# Designing a minibinder for a Nonomuraea anti-anti-sigma factor

The target, an anti-anti-sigma factor from Nonomuraea: MTDNEHSGQTESPPDAPLQPADSPSDDFSVRVRIRGDVLLIELKGLLAGPSVDMLQMYVVSTLATHVSPKVIMDIDGVTLMDEAGLGVLRTATYRAREAGGRLVIAGGHRLLDADVNGLERAATISDAFSGLNASGGTASS

The starting design, a 68-residue minibinder: PPSRKDRLLARLRALARRPRLTRSEFREFLSIYRRYLRLVAEDIAAGEEVDVEIEFPQRPNFEEEEEQ

Predicted starting complex, target first:
């Protein structure tokens, strides 16, 4: 279930209503899947401008649940990300740890430099799941 | 009868299917989403397996917030 599917899974209603927007792209979408104790947040499209504000609101709501969140944010479907988008990912990473959980960014190697800081990263969703199952497979203290 | 969790999920999906949401409806979506996640977290803590998918509203139709 962690295969990276770039074919666009449109099992839901295929024609999401699109509006002529004053922002770029009618392509940004967010899907949450909950599998076991892990929340997988899949992003697709342009993570810039107004979509950053939308993502921020979704992330805040996800993390406000008082659960020790285990979150994977899959950005492999993101086509472009601006500095504000990166800021939201950093803030989300920090807030998840403050809540006693973790948020792992999966994919997006073409969008993010290898040494970007402030994120916890995995190459794939599958790797992120493995890291979360290992109960902090990061050897930090 | 449907559980509270099932009713919340049905409401989430109903709101997400709308082509446009008012600002109030979007706030309602987020409020229901948080309540739903809390119920799911309780089920997970009780050892239940959960497998659910929620697609978020694509384009909340707000006018920009008026800045002072």
């Amino acid at each position: 279930m962690t295969d990276n599917e770039h074919s666009g899974q449109t099992e839901s209603p295929p024609d999401a209503p699109l509006q002529p927007a004053d922002s770029p792209s009618d392509d940004f979408s967010v899907r949450v899947r909950i599998r076991g104790d892990v929340l997988l947040i899949e992003l697709k499209g342009l993570l810039a401008g107004p979509s950053v504000d939308m993502l921020q609101m979704y992330v805040v709501s996800t993390l406000a649940t008082h659960v020790s969140p285990k979150v994977i944010m899959d950005i492999d479907g993101v086509t472009l990300m601006d500095e504000a988008g990166l800021g939201v990912l950093r803030t989300a990473t920090y807030r998840a740890r403050e809540a006693g959980g973790r948020l792992v960014i999966a994919g997006g190697h073409r969008l993010l430099d290898a040494d970007v800081n402030g994120l916890e990263r995995a190459a794939t969703i599958s790797d992120a799941f493995s890291g979360l199952n290992a109960s902090g497979g990061t050897a930090s203290s | 009868p449907p559980s509270r969790k099932d009713r919340l999920l049905a409401r989430l999906r109903a709101l997400a299917r709308r082509p446009r949401l008012t600002r109030s409806e979007f706030r309602e979506f987020l409020s229901i989403y948080r309540r739903y996640l809390r119920l799911v977290a309780e089920d997970i803590a009780a050892g239940e397996e959960v497998d659910v998918e929620i697609e978020f509203p694509q384009r909340p139709n707000f006018e920009e917030e008026e800045e002072q």

The site pairs a target strand, around Val30 to Ile34, with a target helix bearing Met54, Met57, Tyr58, Ser61, Thr62 and Thr65. The binder lays its own strand along the first and its second helix against the second. Every structure and binding outcome here is computed, and nothing has been measured. Each mutant is compared with the template, the best design so far.

## The flanks of the site

A41R+R59K changes binder Ala41, which has no steady contact, and Arg59, which lies against target Asp26. Where these swaps are made, predicted affinity climbs, and the mutant becomes the template. Arg41 reaches target Val67 and hydrogen-bonds to its backbone, Lys59 forms a salt bridge with target Asp26, and binder Asp51 replaces Glu53 as the partner of target Arg33. The new polar contacts may help, but neither swap is tested alone.

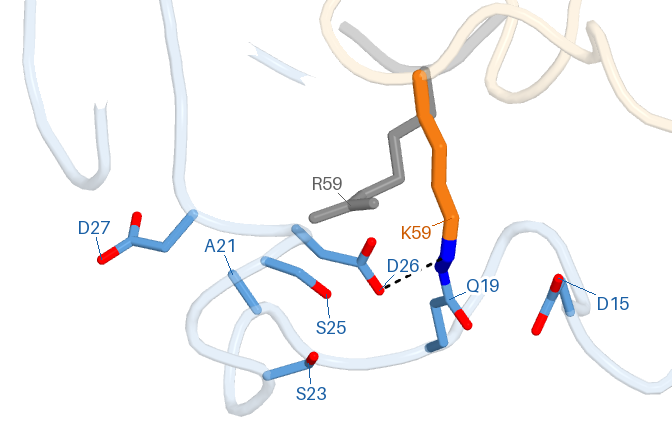
R59K near target Ser25, Asp26 and Asp27, with the old side chain gray, the new one orange and target residues blue. Only one of the repeated predictions is pictured each time, with dashes for its possible hydrogen bonds; some don't hold up in repeat predictions, and the text doesn't count them.

## The paired strands and their neighbors

V50E+V52I+Q58A alters binder Val50, which touches target Ile34 and bonds to Gly36; Val52, backbone-paired with target Ile34; and Gln58, which rests on target Ser29. The combination is a predicted loss for binding. The backbone bonds survive, but Glu50 gives up the Ile34 contact and Ala58 only grazes the target. A charge may be a poor replacement for valine beside that nonpolar side chain.

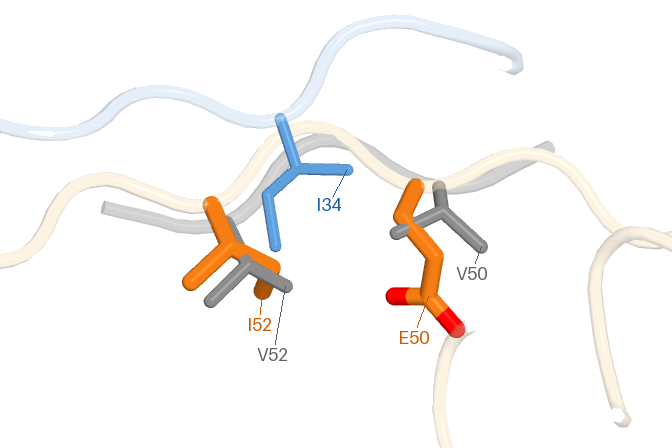
V50E and V52I beside target Ile34.

V50E+D51A pairs the same Val50 swap with a change to binder Asp51, which bridges to target Arg33 and touches Arg35. Predicted engagement of the target wanes sharply. Glu50 now loses even the Gly36 backbone bond, and Ala51 has no salt bridge. This end of the strand probably loosens when both attachments go together.

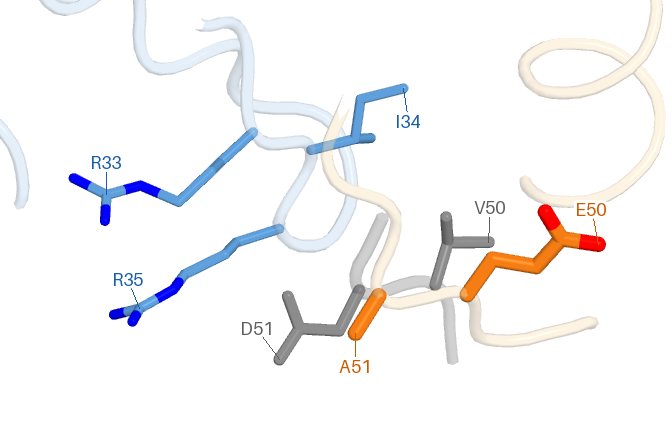
V50E and D51A beside target Arg33, Ile34 and Arg35.

R20Q+F26Y+E53P changes binder Arg20, which grazes target Asp15; Phe26, seated on target Met57 and Tyr58; and Glu53, salt-bridged to target Arg31. With these swaps, modelled affinity falls steeply. Gln20 has no steady contact, Tyr26 keeps only Tyr58, and Pro53 loses the bridge. Proline lacks a backbone NH and suits strands poorly, though the added hydroxyl at 26 could also cost something.

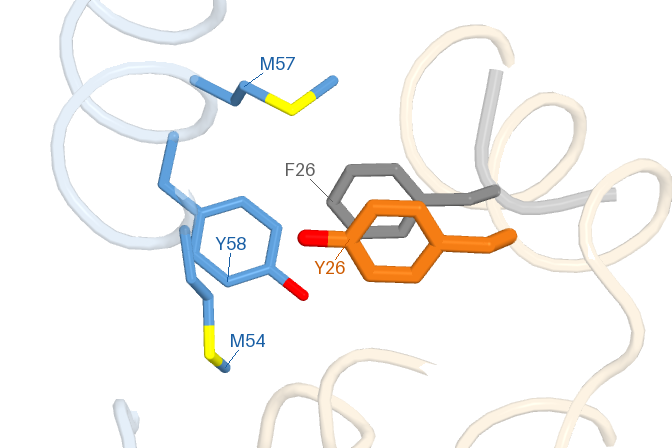
F26Y against target Met54, Met57 and Tyr58.

D51E+F56M revisits binder Asp51, between target Arg33 and Arg35, and changes Phe56, which backbone-pairs with target Val30 and nestles against Val30, Val32 and Tyr58. The pair is a predicted gain for binding and becomes the template. Glu51 bridges to Arg35 instead of Arg33, while Met56 keeps the phenylalanine's contacts. Flexible methionine may fit this nonpolar hollow better, but the contacts do not show which swap helps.

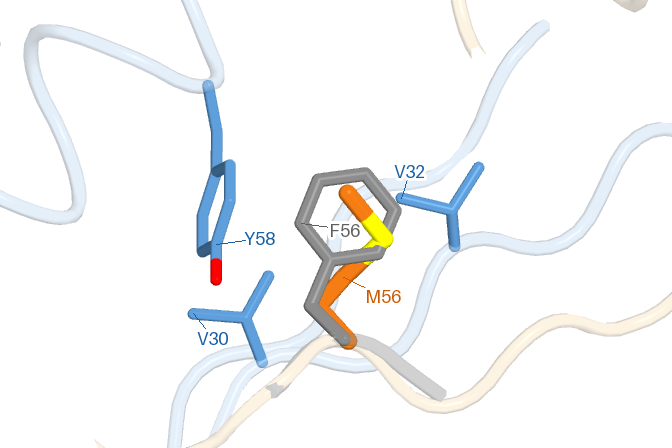
F56M among target Val30, Val32 and Tyr58.

E51S+I54G+E55Y replaces binder Glu51 and Glu55, bridged to target Arg35 and Arg31 respectively, and Ile54, backbone-paired with target Val32. Computed engagement drops drastically. No reliable bound arrangement emerges, so there are no new contacts to read. Glycine may make the strand too flexible just as its salt bridges are removed.

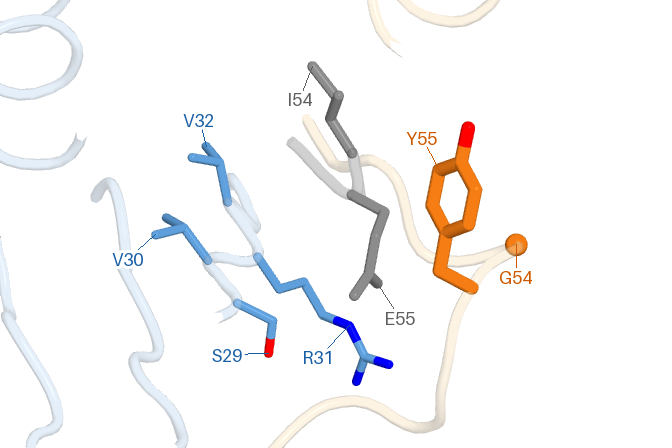
E55Y and I54G, overlaid on the earlier design's pose, beside target Ser29 to Val32.

F26I+I54S changes binder Phe26, on target Met57 and Tyr58, and again Ile54, opposite target Val32. Here predicted affinity plunges, and the binder's placement is again uncertain. Both mutants lacking Ile54 behave this way, suggesting that its branched, nonpolar side chain supports the strand or the binder's fold. Neither isolates it, however.

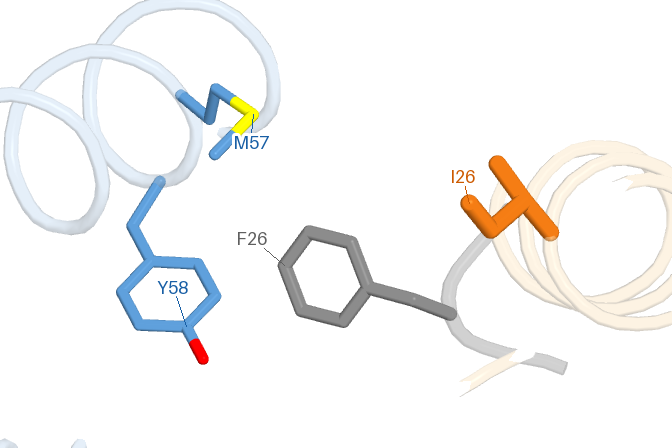
F26I, overlaid on the earlier design's pose, beside target Met57 and Tyr58.

## Where helix and strand meet

L37V+E55G+P57R alters binder Leu37, which fits among target Leu39, Thr62, Thr65 and His66; Glu55, bridged to target Arg31; and Pro57, whose backbone bonds to target Tyr58. The set is an expected loss for binding. The binder shifts: Val37 touches target Ile34 and Thr65, Gly55 loses the bridge, and Arg57 pairs with target Asp27. Binder Val50 also releases target Gly36. The new charge pairing apparently cannot repay the disturbed fit.

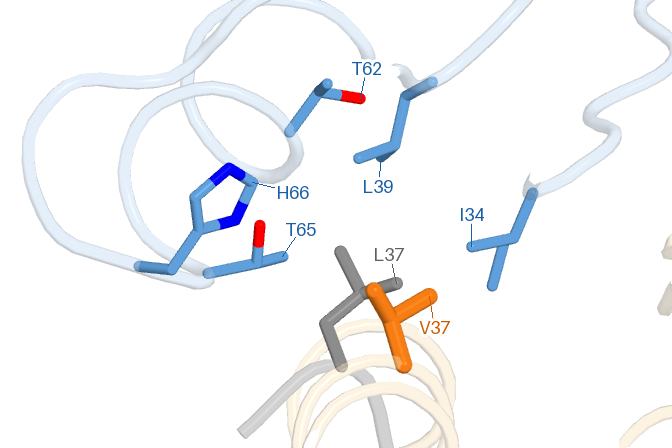
L37V among target Ile34, Leu39, Thr62, Thr65 and His66.

E51I+V52A changes binder Glu51, bridged to target Arg35, and Val52, which both bonds to and leans on target Ile34. Predicted engagement persists about unchanged, and the template stays. Ile51 makes little contact, Ala52 keeps the backbone bond, and binder Tyr36 now touches Ile34. The bridge looks dispensable, and backbone pairing may matter more at 52 than bulk.

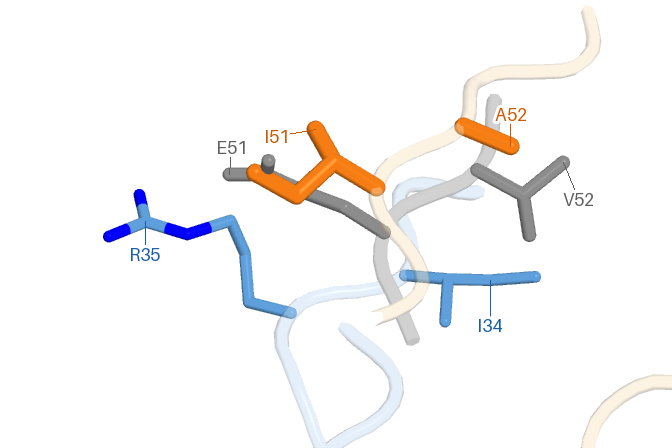
V52A and E51I beside target Ile34 and Arg35.

R41A+E55D+E63S changes binder Arg41, now against target Thr65, His66 and Val67; Glu55, bridged to target Arg31; and Glu63, which has no steady partner. Where these swaps are made, modelled affinity is preserved, and the template is kept. Ala41 loses its contacts, Asp55 retains the bridge, and Ser63 stays free. Arg41 thus seems unnecessary here, despite arriving in an improved mutant.

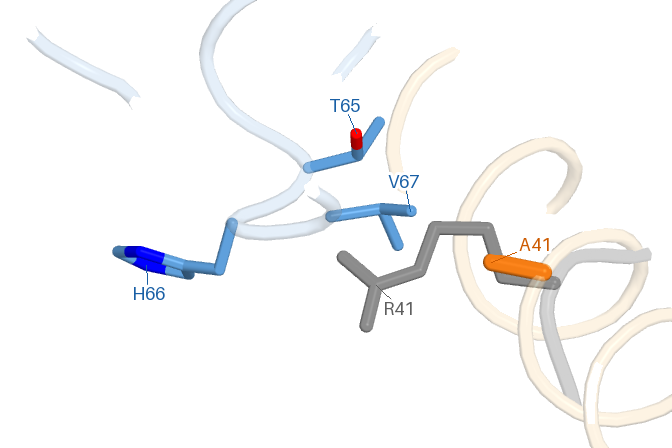
R41A near target Thr65, His66 and Val67.

L37D+E55Q+K59Y replaces binder Leu37, in its pocket by target Leu39 and Thr62; Glu55, paired with target Arg31; and Lys59, now just brushing target Met54. This is a large predicted loss for binding. Asp37 contacts only target His66, Gln55 trades its bridge for hydrogen bonds, and Tyr59 lies on target Asp53 and Met54. Binder Tyr33 also loses its bond to target Thr62. Putting a charge in the leucine's pocket is a likely cause, though not an isolated one.

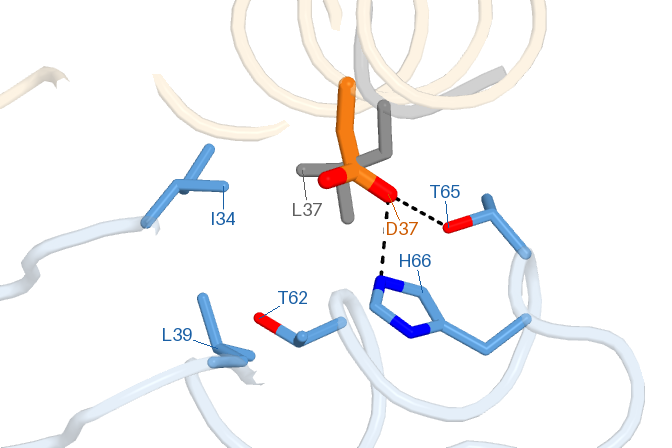
L37D among target Ile34, Leu39, Thr62, Thr65 and His66.

## The rim and the helix face

I44V+P60E+F62L changes binder Ile44, on target Asp37; Pro60, on target Met54; and Phe62, currently without a steady contact. Predicted engagement intensifies, and this mutant becomes the template. Val44 touches target Gly36 as well as Asp37, and binder Phe26 adds target Met54. Leu62 stays free, while Glu60 sits near the like charge of target Asp27. Closer seating might outweigh that repulsion, but the contacts explain the gain only partly.

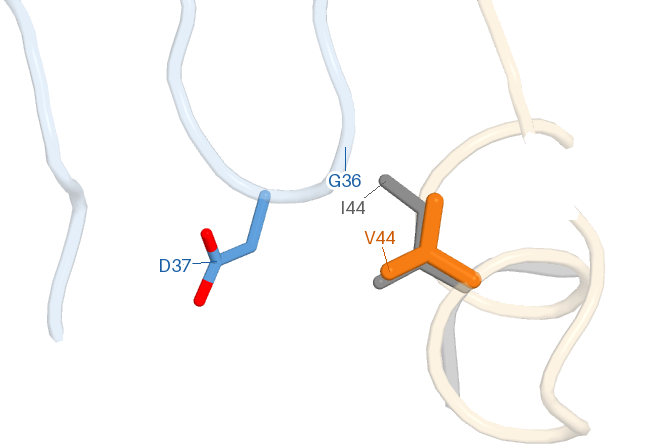
I44V beside target Gly36 and Asp37.

L30Y+V40I enlarges binder Leu30, on target Met57 and Tyr58, and Val40, on target Ile34. With both swaps, expected affinity drops sharply. The new side chains keep those partners, but binder Phe26 loses Met57 and Tyr58. Tyr30 plausibly crowds its neighbor off the patch, and extra bulk at 40 may contribute.

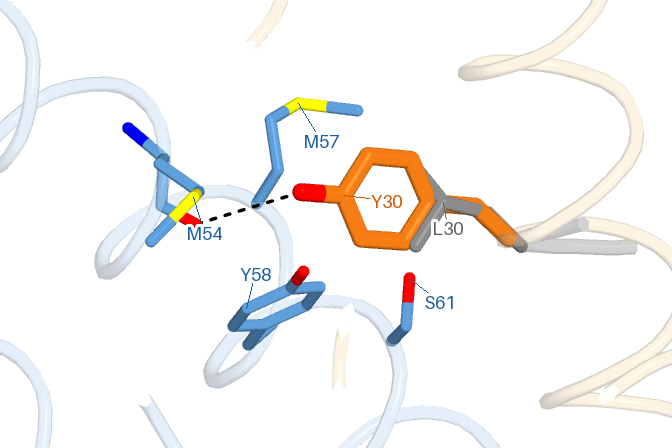
L30Y against target Met54, Met57, Tyr58 and Ser61.

## Side chains around the paired strands and along the helix

E51S+E53L removes the acids of binder Glu51, touching target Arg35, and Glu53, which lies across target Arg31 and Arg33 and bridges to the former. The pair is predicted to be binding-neutral and is not carried forward. Ser51 makes little contact, while Leu53 still rests on both arginines. Packing along their stems seems sufficient, which points toward proline itself, or F26Y, in the earlier E53P mutant.

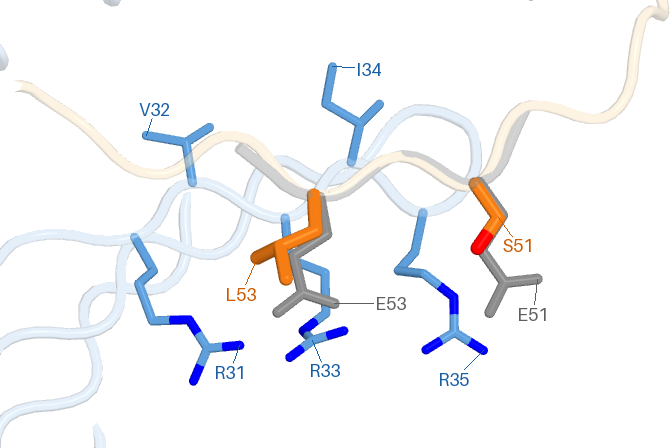
E53L and E51S along target Arg31 to Arg35.

E25Q+R34M+E55D changes binder Glu25, which has no steady contact; Arg34, which bonds to target Ser61 and lies on Ser61 and Thr65; and Glu55, now only skimming target Arg31 and its neighbors. Computed engagement holds level, so the template stands. Gln25 stays free, Met34 keeps the packing without the hydrogen bond, and Asp55 bridges to Arg31. A long side chain may be enough at 34.

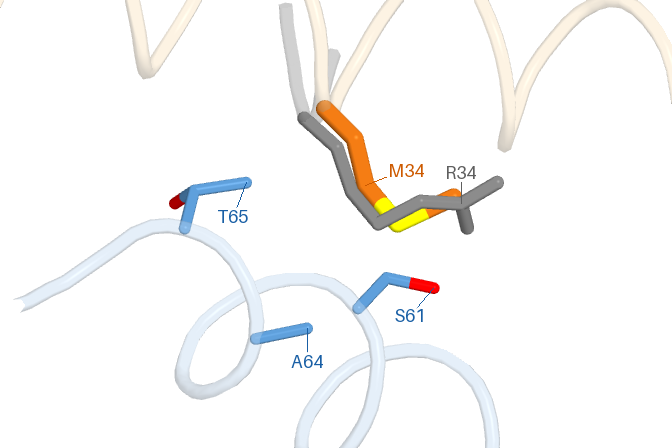
R34M beside target Ser61, Ala64 and Thr65.

V40Y+P57Y puts tyrosines in place of binder Val40, against target Ile34, and Pro57, backbone-bonded to target Tyr58. Where these swaps are made, predicted affinity falls heavily, and no trustworthy pose remains. A ring may not fit at 40, or the loop may need proline's rigidity; the two cannot be separated.

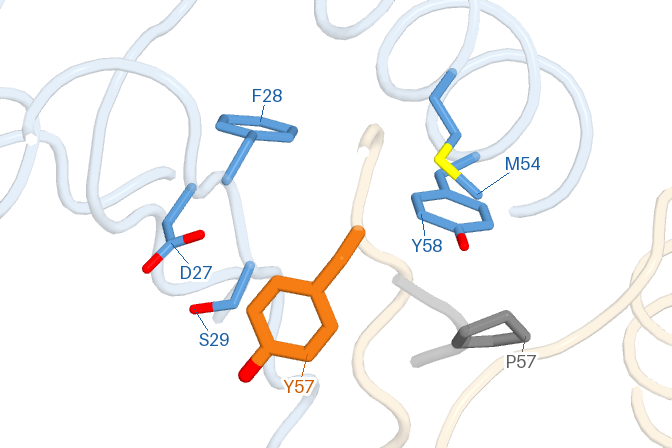
P57Y, overlaid on the earlier design's pose, near target Asp27, Phe28, Ser29, Met54 and Tyr58.

R18K+R34M+V40A changes binder Arg18, which has no steady contact; Arg34, on target Ser61 and Thr65; and Val40, on target Ile34. The set is modelled as binding-neutral, leaving the template in place. Lys18 stays free and Met34 packs as before. Ala40 scarcely reaches Ile34, but binder Tyr36 and Leu37 now touch it, perhaps compensating.

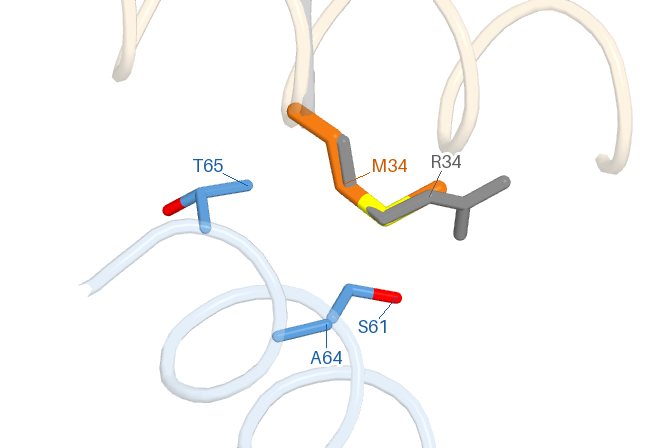
R34M against target Ser61, Ala64 and Thr65.

## What the target wants

The best design carries A41R+I44V+D51E+F56M+R59K+P60E+F62L: PPSRKDRLLARLRALARRPRLTRSEFREFLSIYRRYLRLVREDVAAGEEVEVEIEMPQKENLEEEEEQ

It is predicted to bind far better than the start, with a confidently modelled interface.

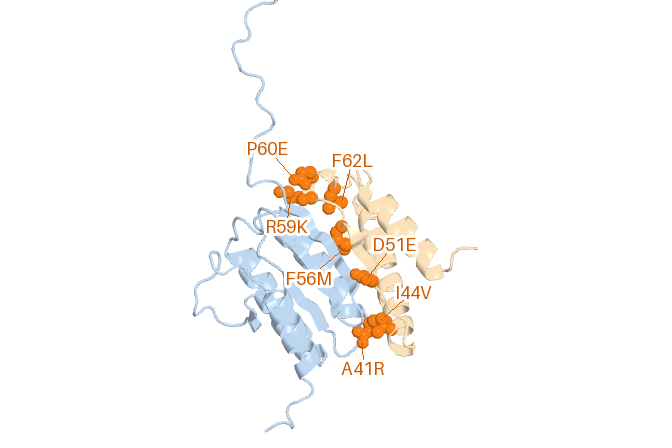
The final complex, with the target pale blue, the binder pale orange and side chains that differ from the start as orange spheres.

The predictions favor an intact strand pairing, with binder positions 50, 52, 54 and 56 bonded to the backbone of target Gly36, Ile34, Val32 and Val30. They favor valine at 50, isoleucine at 54 and a nonpolar residue such as methionine at 56, followed by Pro57. On the binder helix, they favor Phe26 and Leu30 over target Met57 and Tyr58, Tyr33 bonded to target Thr62, and Leu37 near target Leu39. Binder position 40 takes valine or alanine, and valine suits 44.

Charge appears optional at binder positions 34, 41, 51 and 53. An acid at 55, near target Arg31, is the safer choice, since every mutant without one fares worse, though always alongside other swaps.

The predictions disfavor mutants with glycine, serine or proline in the strand's middle (binder 53 to 55), acids at 37 or 50, extra bulk at 30 or 40, or replacements for Phe26 or Pro57. Because the swaps come in groups, each of these warnings remains an inference.